Side chains at the interface of a minibinder and a phage tail assembly protein

The target was a phage tail assembly protein from Rhodospirillales, possibly a single domain of it: MDQTVRLRQAVQAHGKEIETLVLREPTGEDITVCGYPMKFGDGEAQPEAKAISKYIARLADVPPSTVKQLSTADYNECLMVIMGFFMPPESLQQNQTMGSA

The starting binder was an 84-residue helical miniprotein: SKERALRQAENLIAYLKKLAKKAPEKFKEKIRKLISKIEKLVEVLRKSDSDELDDEMFARLIKIMGSMFLLLRDIEEDEEAQNN

The site centred on the target helix bearing Glu77, Leu79, Met80 and Met83, the following loop around Met87 and Pro88, and the strands bearing Met38 and Phe40. The binder met it with its first and third helices. All structures and binding outcomes here were predicted, with no experiment behind them. Each variant was built on, and compared with, the best design so far, called the reference.

1. Leu12Met changed a first-helix residue that rested against the target's Met87. Following this substitution, the binder was predicted to bind more strongly, and it became the reference. Met12 touched the same partner, so the contacts alone did not explain the gain, though an unbranched, flexible side chain may have fitted more comfortably.

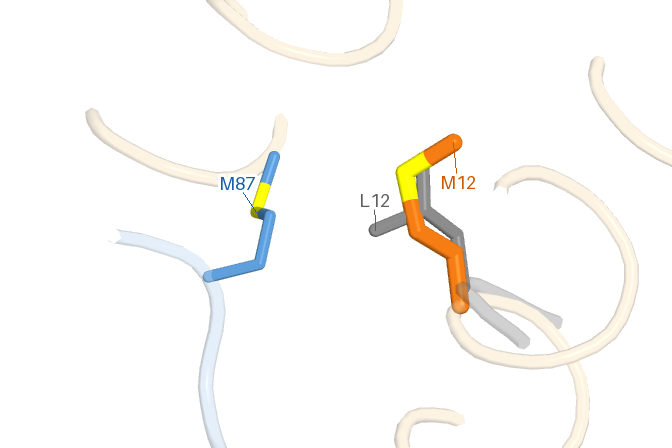
Leu12Met beside the target's Met87, with the old side chain in gray, the new one in orange and target residues in blue. These views use one predicted model apiece and draw its polar contacts as dashes; the description keeps to bonds found in a majority of the models.

2. Arg4Tyr was paired with Arg73Leu. In the first helix, Arg4 formed a salt bridge with the target's Glu77, hydrogen-bonded to Gln3 and the Thr4 backbone, and lay against Val81; Arg73, in the third, grazed Phe40. The sequence containing both bound far more loosely in the model. Leu73 settled on Phe40 and Tyr4 on Met80 and Val81, but the polar links of position 4 vanished, as did the hydrogen bonds of the binder's Ser1 and Gln8. Nonpolar contact was probably a poor exchange for that network.

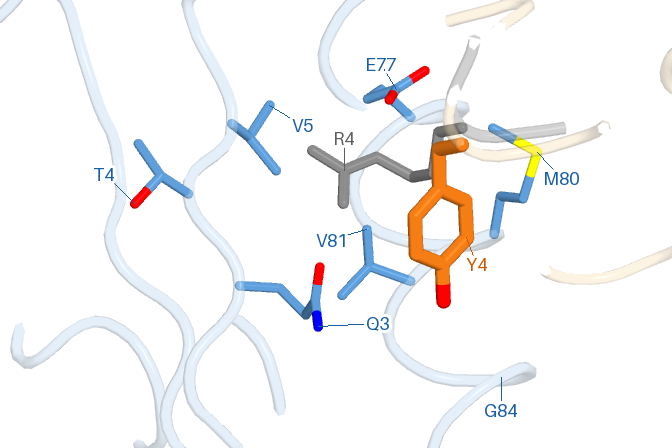
Arg4Tyr with the target's Gln3, Thr4, Glu77, Met80 and Val81.

3. The next variant combined Arg4Phe, Asn11Asp, Tyr15Glu and Ile62Leu. Arg4 held the target's Glu77, Asn11 brushed Gln93, Tyr15 lay on Pro88, and Ile62 sat against Pro47 and Leu79. Computationally, this binder compared very unfavorably with the reference. It could not be placed reliably on the target, leaving no contacts to interpret. Removing a positive charge and adding negative ones near the target's acidic residues may have contributed.

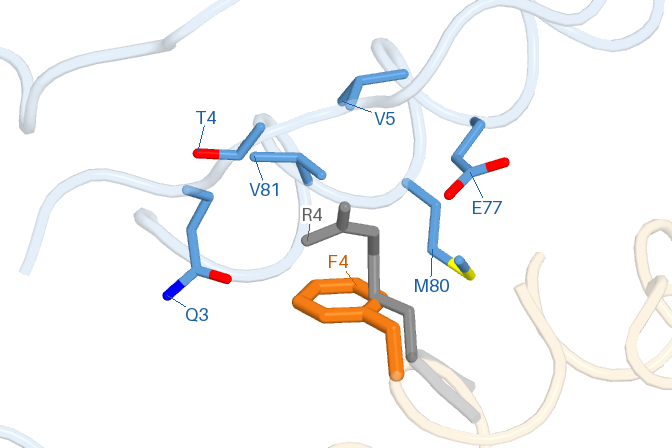
Arg4Phe with the target's Gln3, Thr4, Glu77 and Val81.

4. Asp51Glu, in a loop, came with Phe58Ile, Met68Ile and Leu70Phe in the third helix. Asp51 skimmed the target's Arg8, Phe58 covered Asn76 and Met80, Met68 touched Met87 and Pro88, and Leu70 met Phe40 and Gly43. In the presence of these substitutions, predicted binding appeared greatly diminished. Phe70 kept its partners and Glu51 found no lasting one, while Ile58 lost Met80 and Ile68 lost Pro88. The shorter, branched isoleucines plausibly left the hydrophobic surface less well covered.

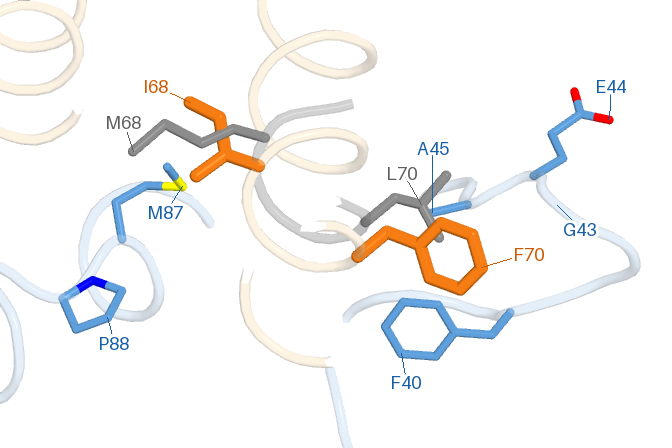
Leu70Phe and Met68Ile with the target's Phe40, Gly43, Met87 and Pro88.

5. Gln8Asn shortened a first-helix side chain that leaned on the target's Met80 and hydrogen-bonded to its backbone. Following this change, the binder was expected to bind more weakly. Asn8 made no such bond and scarcely reached Met80. Both residues end in an amide, so the missing methylene most likely left that group too far away.

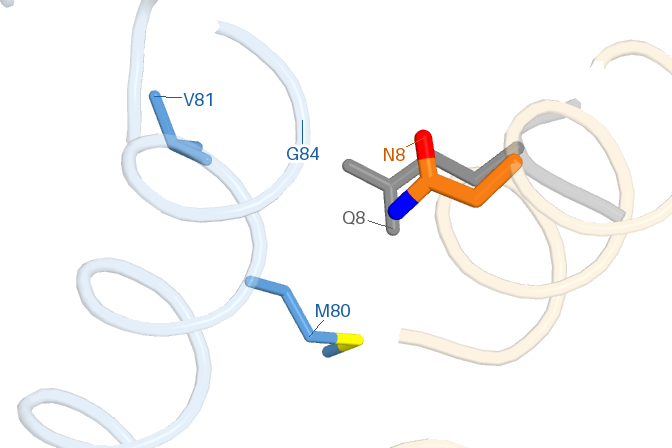
Gln8Asn with the target's Met80, Val81 and Gly84.

6. Lys22Asn altered a first-helix residue with no lasting target contact, and Phe58Asp replaced the ring over the target's Asn76 and Met80. The sequence containing them was predicted to bind more loosely. Asn22 stayed clear of the target, and Asp58 retained only Asn76. Like isoleucine earlier, aspartate gave up Met80, suggesting that this position needed a large nonpolar face.

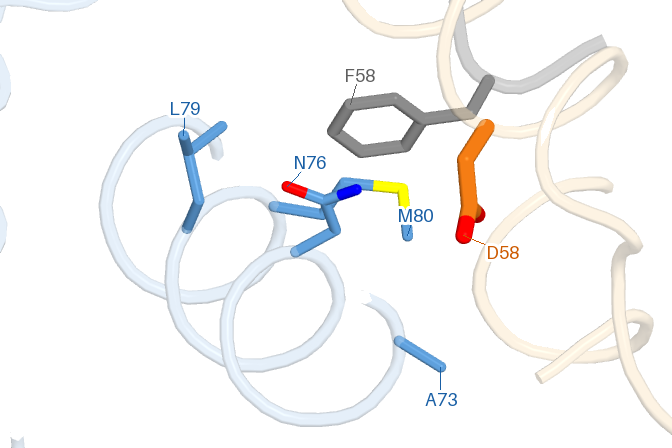
Phe58Asp with the target's Asn76, Leu79 and Met80.

7. Ala5Phe and Ile62Trp enlarged two residues: Ala5 had just reached the target's Met80, and Ile62 fitted against Pro47 and Leu79. Computationally, the binder carrying them fared far worse than the reference. No dependable binding arrangement emerged. Either ring might have crowded the interface and kept the helices from seating.

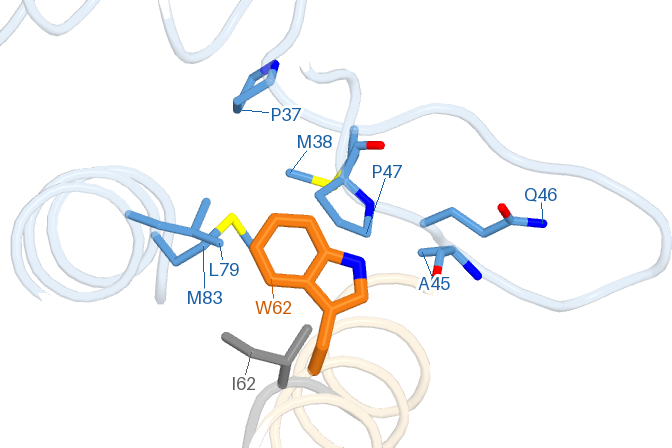
Ile62Trp with the target's Met38, Pro47, Leu79 and Met83.

8. Ser1Lys accompanied Arg4Tyr. Both original residues engaged the target's Glu77, the N-terminal serine through hydrogen bonds and the arginine through its salt bridge. In the presence of this pair, modelled binding appeared sharply reduced. Lys1 made its own salt bridge to Glu77 but approached the like-charged Arg8 of the target. Tyr4 touched only Met80, and the binder's Gln8 lost its hold there. Moving the positive charge apparently could not replace the arginine's network.

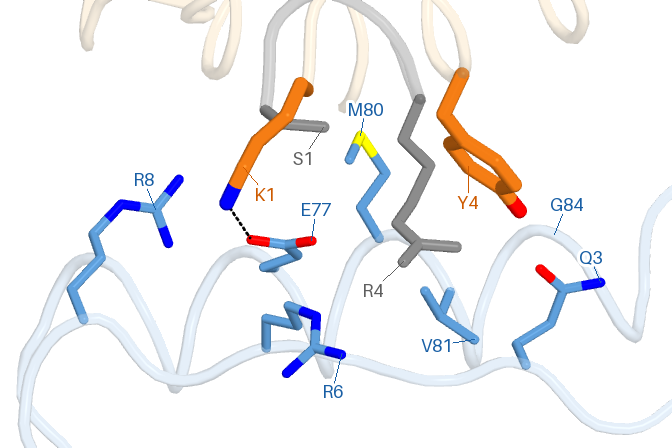
Arg4Tyr and Ser1Lys with the target's Gln3, Arg8, Glu77 and Met80.

9. Lys30Arg lay in the second helix, without steady target contact, while Met65Tyr changed a third-helix residue seated on the target's Met83 and Met87. Following these substitutions, the binder was predicted to bind more strongly, and both were carried forward. Arg30 remained outside the interface and Tyr65 kept both methionines, although the binder's Gln8 stopped packing on Met80 and Ile62 left Leu79. Aromatic rings often pair well with methionine sulfur, a possible explanation, but the tyrosine was never tested alone.

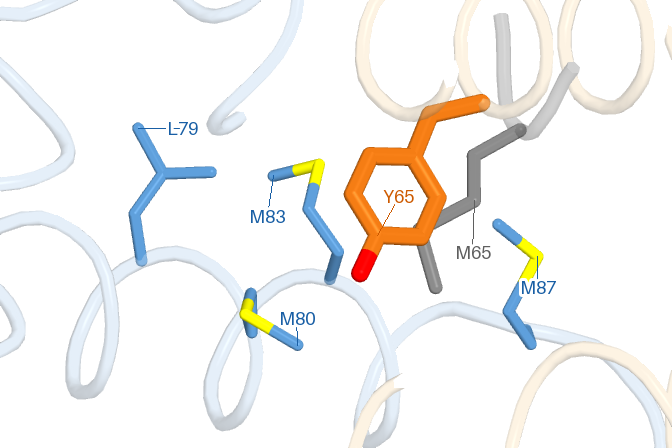
Met65Tyr with the target's Leu79, Met80, Met83 and Met87.

10. Ser1Arg, Arg4Tyr, Lys18Leu and Phe69Glu came together. Ser1 and Arg4 bonded to the target's Glu77, Lys18 had no regular partner, and the third helix's Phe69 nestled among Met38, Phe40, Phe86 and Met87. The sequence containing these changes bound much more loosely in the prediction. Arg1 paired with Glu77 but sat near the target's Arg8, Tyr4 again lacked polar links, and Leu18 grazed Leu92. Glu69 hydrogen-bonded to Tyr36 and kept Phe40 but left the rest of the hydrophobic cluster. The losses at positions 4 and 69 probably outweighed the new bonds.

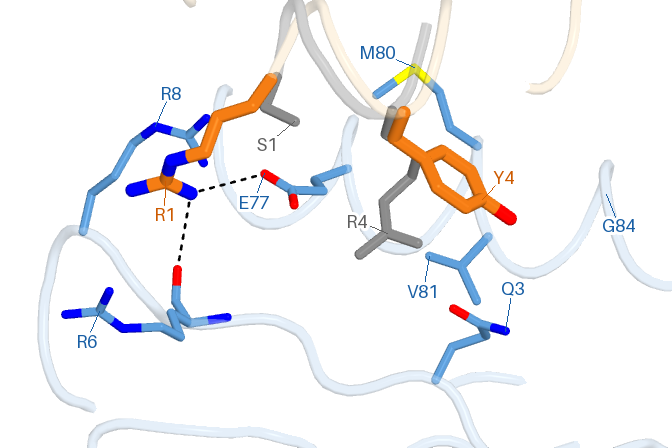
Arg4Tyr and Ser1Arg with the target's Arg6, Arg8, Glu77, Met80 and Val81.

11. Ser1Met replaced the terminal residue that hydrogen-bonded to the target's Glu77. Computationally, this binder bound comparably to the reference, which was retained. Met1 gave up the hydrogen bonds and lay along Asn76, Glu77 and Met80. Packing seemed to compensate, suggesting that the serine was dispensable while Arg4 remained.

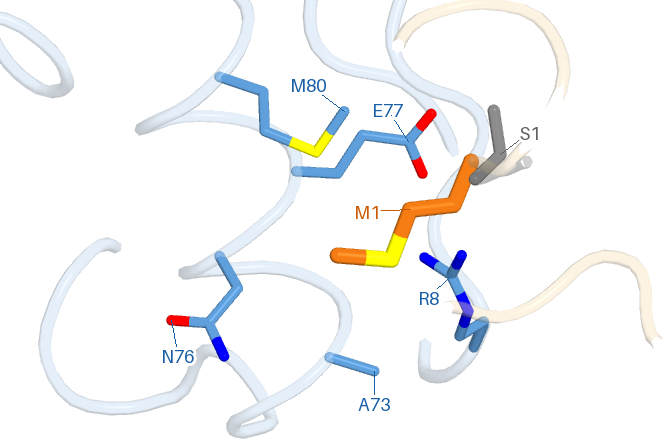
Ser1Met with the target's Asn76, Glu77 and Met80.

12. Ile62Met and Tyr65Gln changed neighbors on the third helix that touched the target's Pro47 and its Met83 and Met87, respectively. In their presence, predicted binding appeared diminished. Met62 traded Pro47 for Leu79, and Gln65 made only glancing contact with the methionines. A smaller, polar side chain was probably a poor cover for this oily patch.

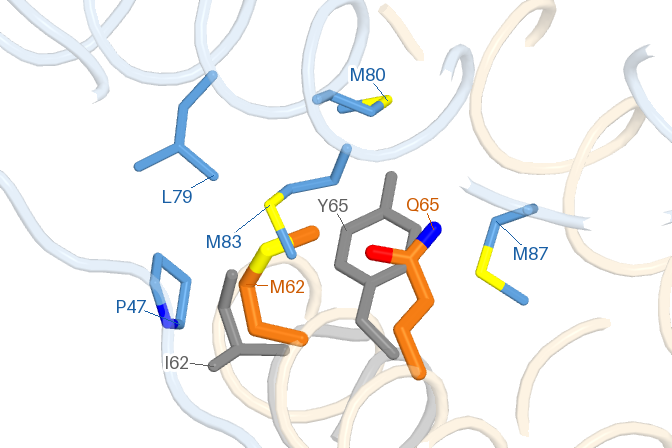
Tyr65Gln and Ile62Met with the target's Pro47, Leu79, Met83 and Met87.

13. Arg4Ala was combined with Leu61Tyr, Phe69Tyr and Arg73Asn. Arg4 tied down the target's Glu77, Leu61 rested on Met80, Phe69 occupied the cluster around Met38 and Phe86, and Arg73 lay on Phe40. Following these substitutions, the binder was predicted to bind far more weakly. Its position on the target was too uncertain to read contacts from. Losing Arg4 again was a likely contributor, though the other changes could not be excluded.

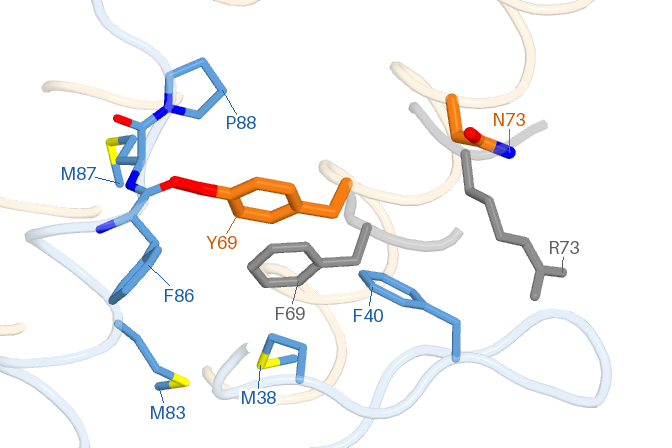
Phe69Tyr and Arg73Asn with the target's Met38, Phe40, Phe86 and Met87.

14. This variant carried Asn11His, Lys18Gln, Ala23Val and Met68Tyr. Of the original residues, only Met68 had a steady target partner, Met87. The sequence containing them was predicted to bind more tightly and became the reference. His11 lay against Met87, Pro89 and Glu90 and hydrogen-bonded to the Pro88 backbone. Gln18 bonded to the backbones of Glu90 and Leu92 and touched the latter's side chain. Tyr68 moved onto Pro88, while Val23 stayed off the target. Loops often leave backbone groups unpaired, and engaging them plausibly helped, although no substitution could be credited individually.

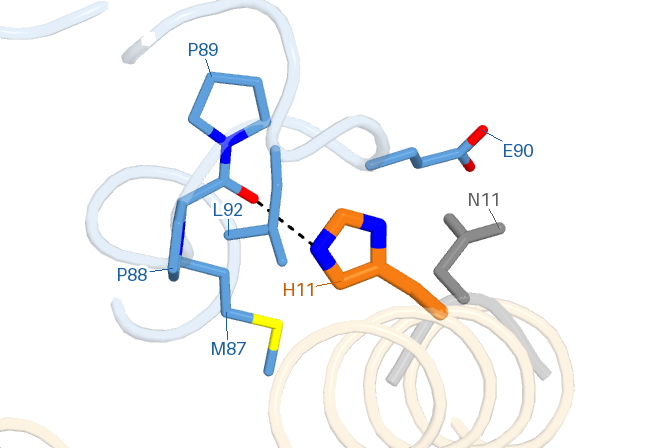
Asn11His with the target's Met87, Pro88, Pro89 and Glu90.

15. Gln8Ile, Glu52Asp, Tyr65Trp and Leu72Trp followed. Gln8 bonded to the target's Met80 backbone, Glu52 paired with Arg8, Tyr65 now spanned Leu79, Met80, Met83 and Met87, and Leu72 touched Pro88. Computationally, this binder bound much less favorably than the reference. It shifted on the target, and His11 lost its hydrogen bond. Asp52 kept the salt bridge, but Ile8 could only pack on Met80, Trp65 touched just Met38 and Met83, and Trp72 had no stable contact. The bulky indoles may have pushed the binder out of register.

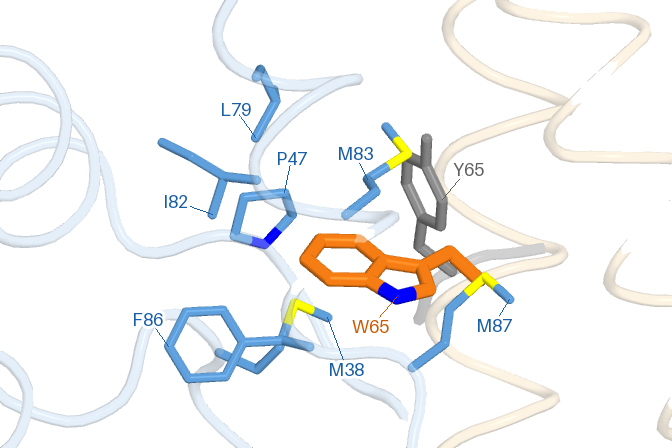
Tyr65Trp with the target's Met38, Leu79, Met83 and Met87.

16. Leu61Tyr and Leu70Glu replaced third-helix leucines, the first on the target's Met80 and the second against Phe40, Gly43 and Glu44. In the presence of both, modelled binding appeared weakened. Each kept its partners, and Glu70 added a hydrogen bond to the Gly41 backbone, but the binder's Ile62 and Tyr65 lost Leu79. That loss, or a carboxylate close to the target's Glu44, may have outweighed the added bond.

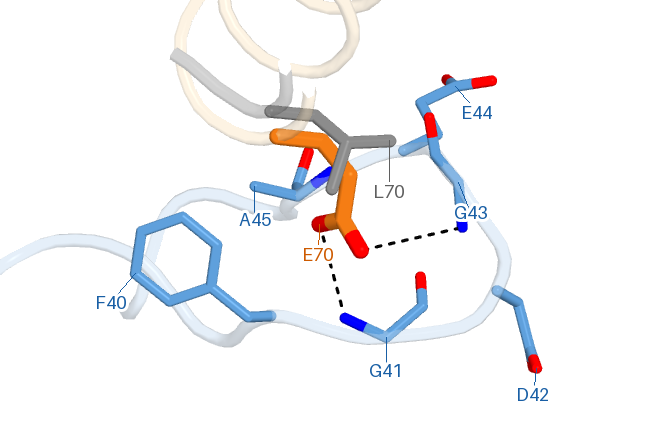
Leu70Glu with the target's Phe40, Gly41, Gly43 and Glu44.

The best design was variant 14, which carried Asn11His, Leu12Met, Lys18Gln, Ala23Val, Lys30Arg, Met65Tyr and Met68Tyr. Its interface was modelled with confidence, and its predicted binding was far better than that of the starting binder.

Its sequence was: SKERALRQAEHMIAYLKQLAKKVPEKFKERIRKLISKIEKLVEVLRKSDSDELDDEMFARLIKIYGSYFLLLRDIEEDEEAQNN

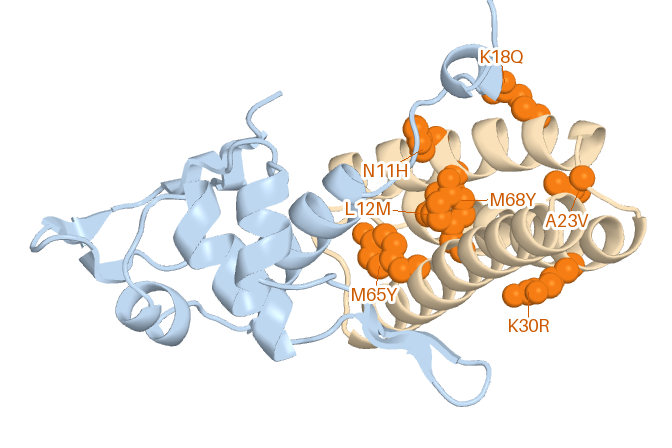
The final complex, with the target in pale blue, the binder in pale orange and side chains that differ from the start as orange spheres.

Taken together, the predictions favored a hydrophobic centre with polar contacts at both ends. At one end, the binder's Arg4 paired with the target's Glu77, and Gln8 had the length to reach the Met80 backbone. Every variant lacking Arg4 fared far worse, though each carried other changes. At the other end, the best design used His11 and Gln18 to hydrogen-bond to the backbone from Pro88 to Leu92, with Tyr15 and Tyr68 on Pro88.

In the centre, the predictions favored methionine at binder position 12 and tyrosine at 65 against the target's methionines, along with the original Phe58, Leu61, Ile62, Phe69 and Leu70. They weighed against shortening Gln8 and, on the evidence of combined substitutions, against tryptophan at 62, 65 or 72, acidic residues at 58, 69 or 70, and smaller side chains that uncovered Met80, Met83 or Met87.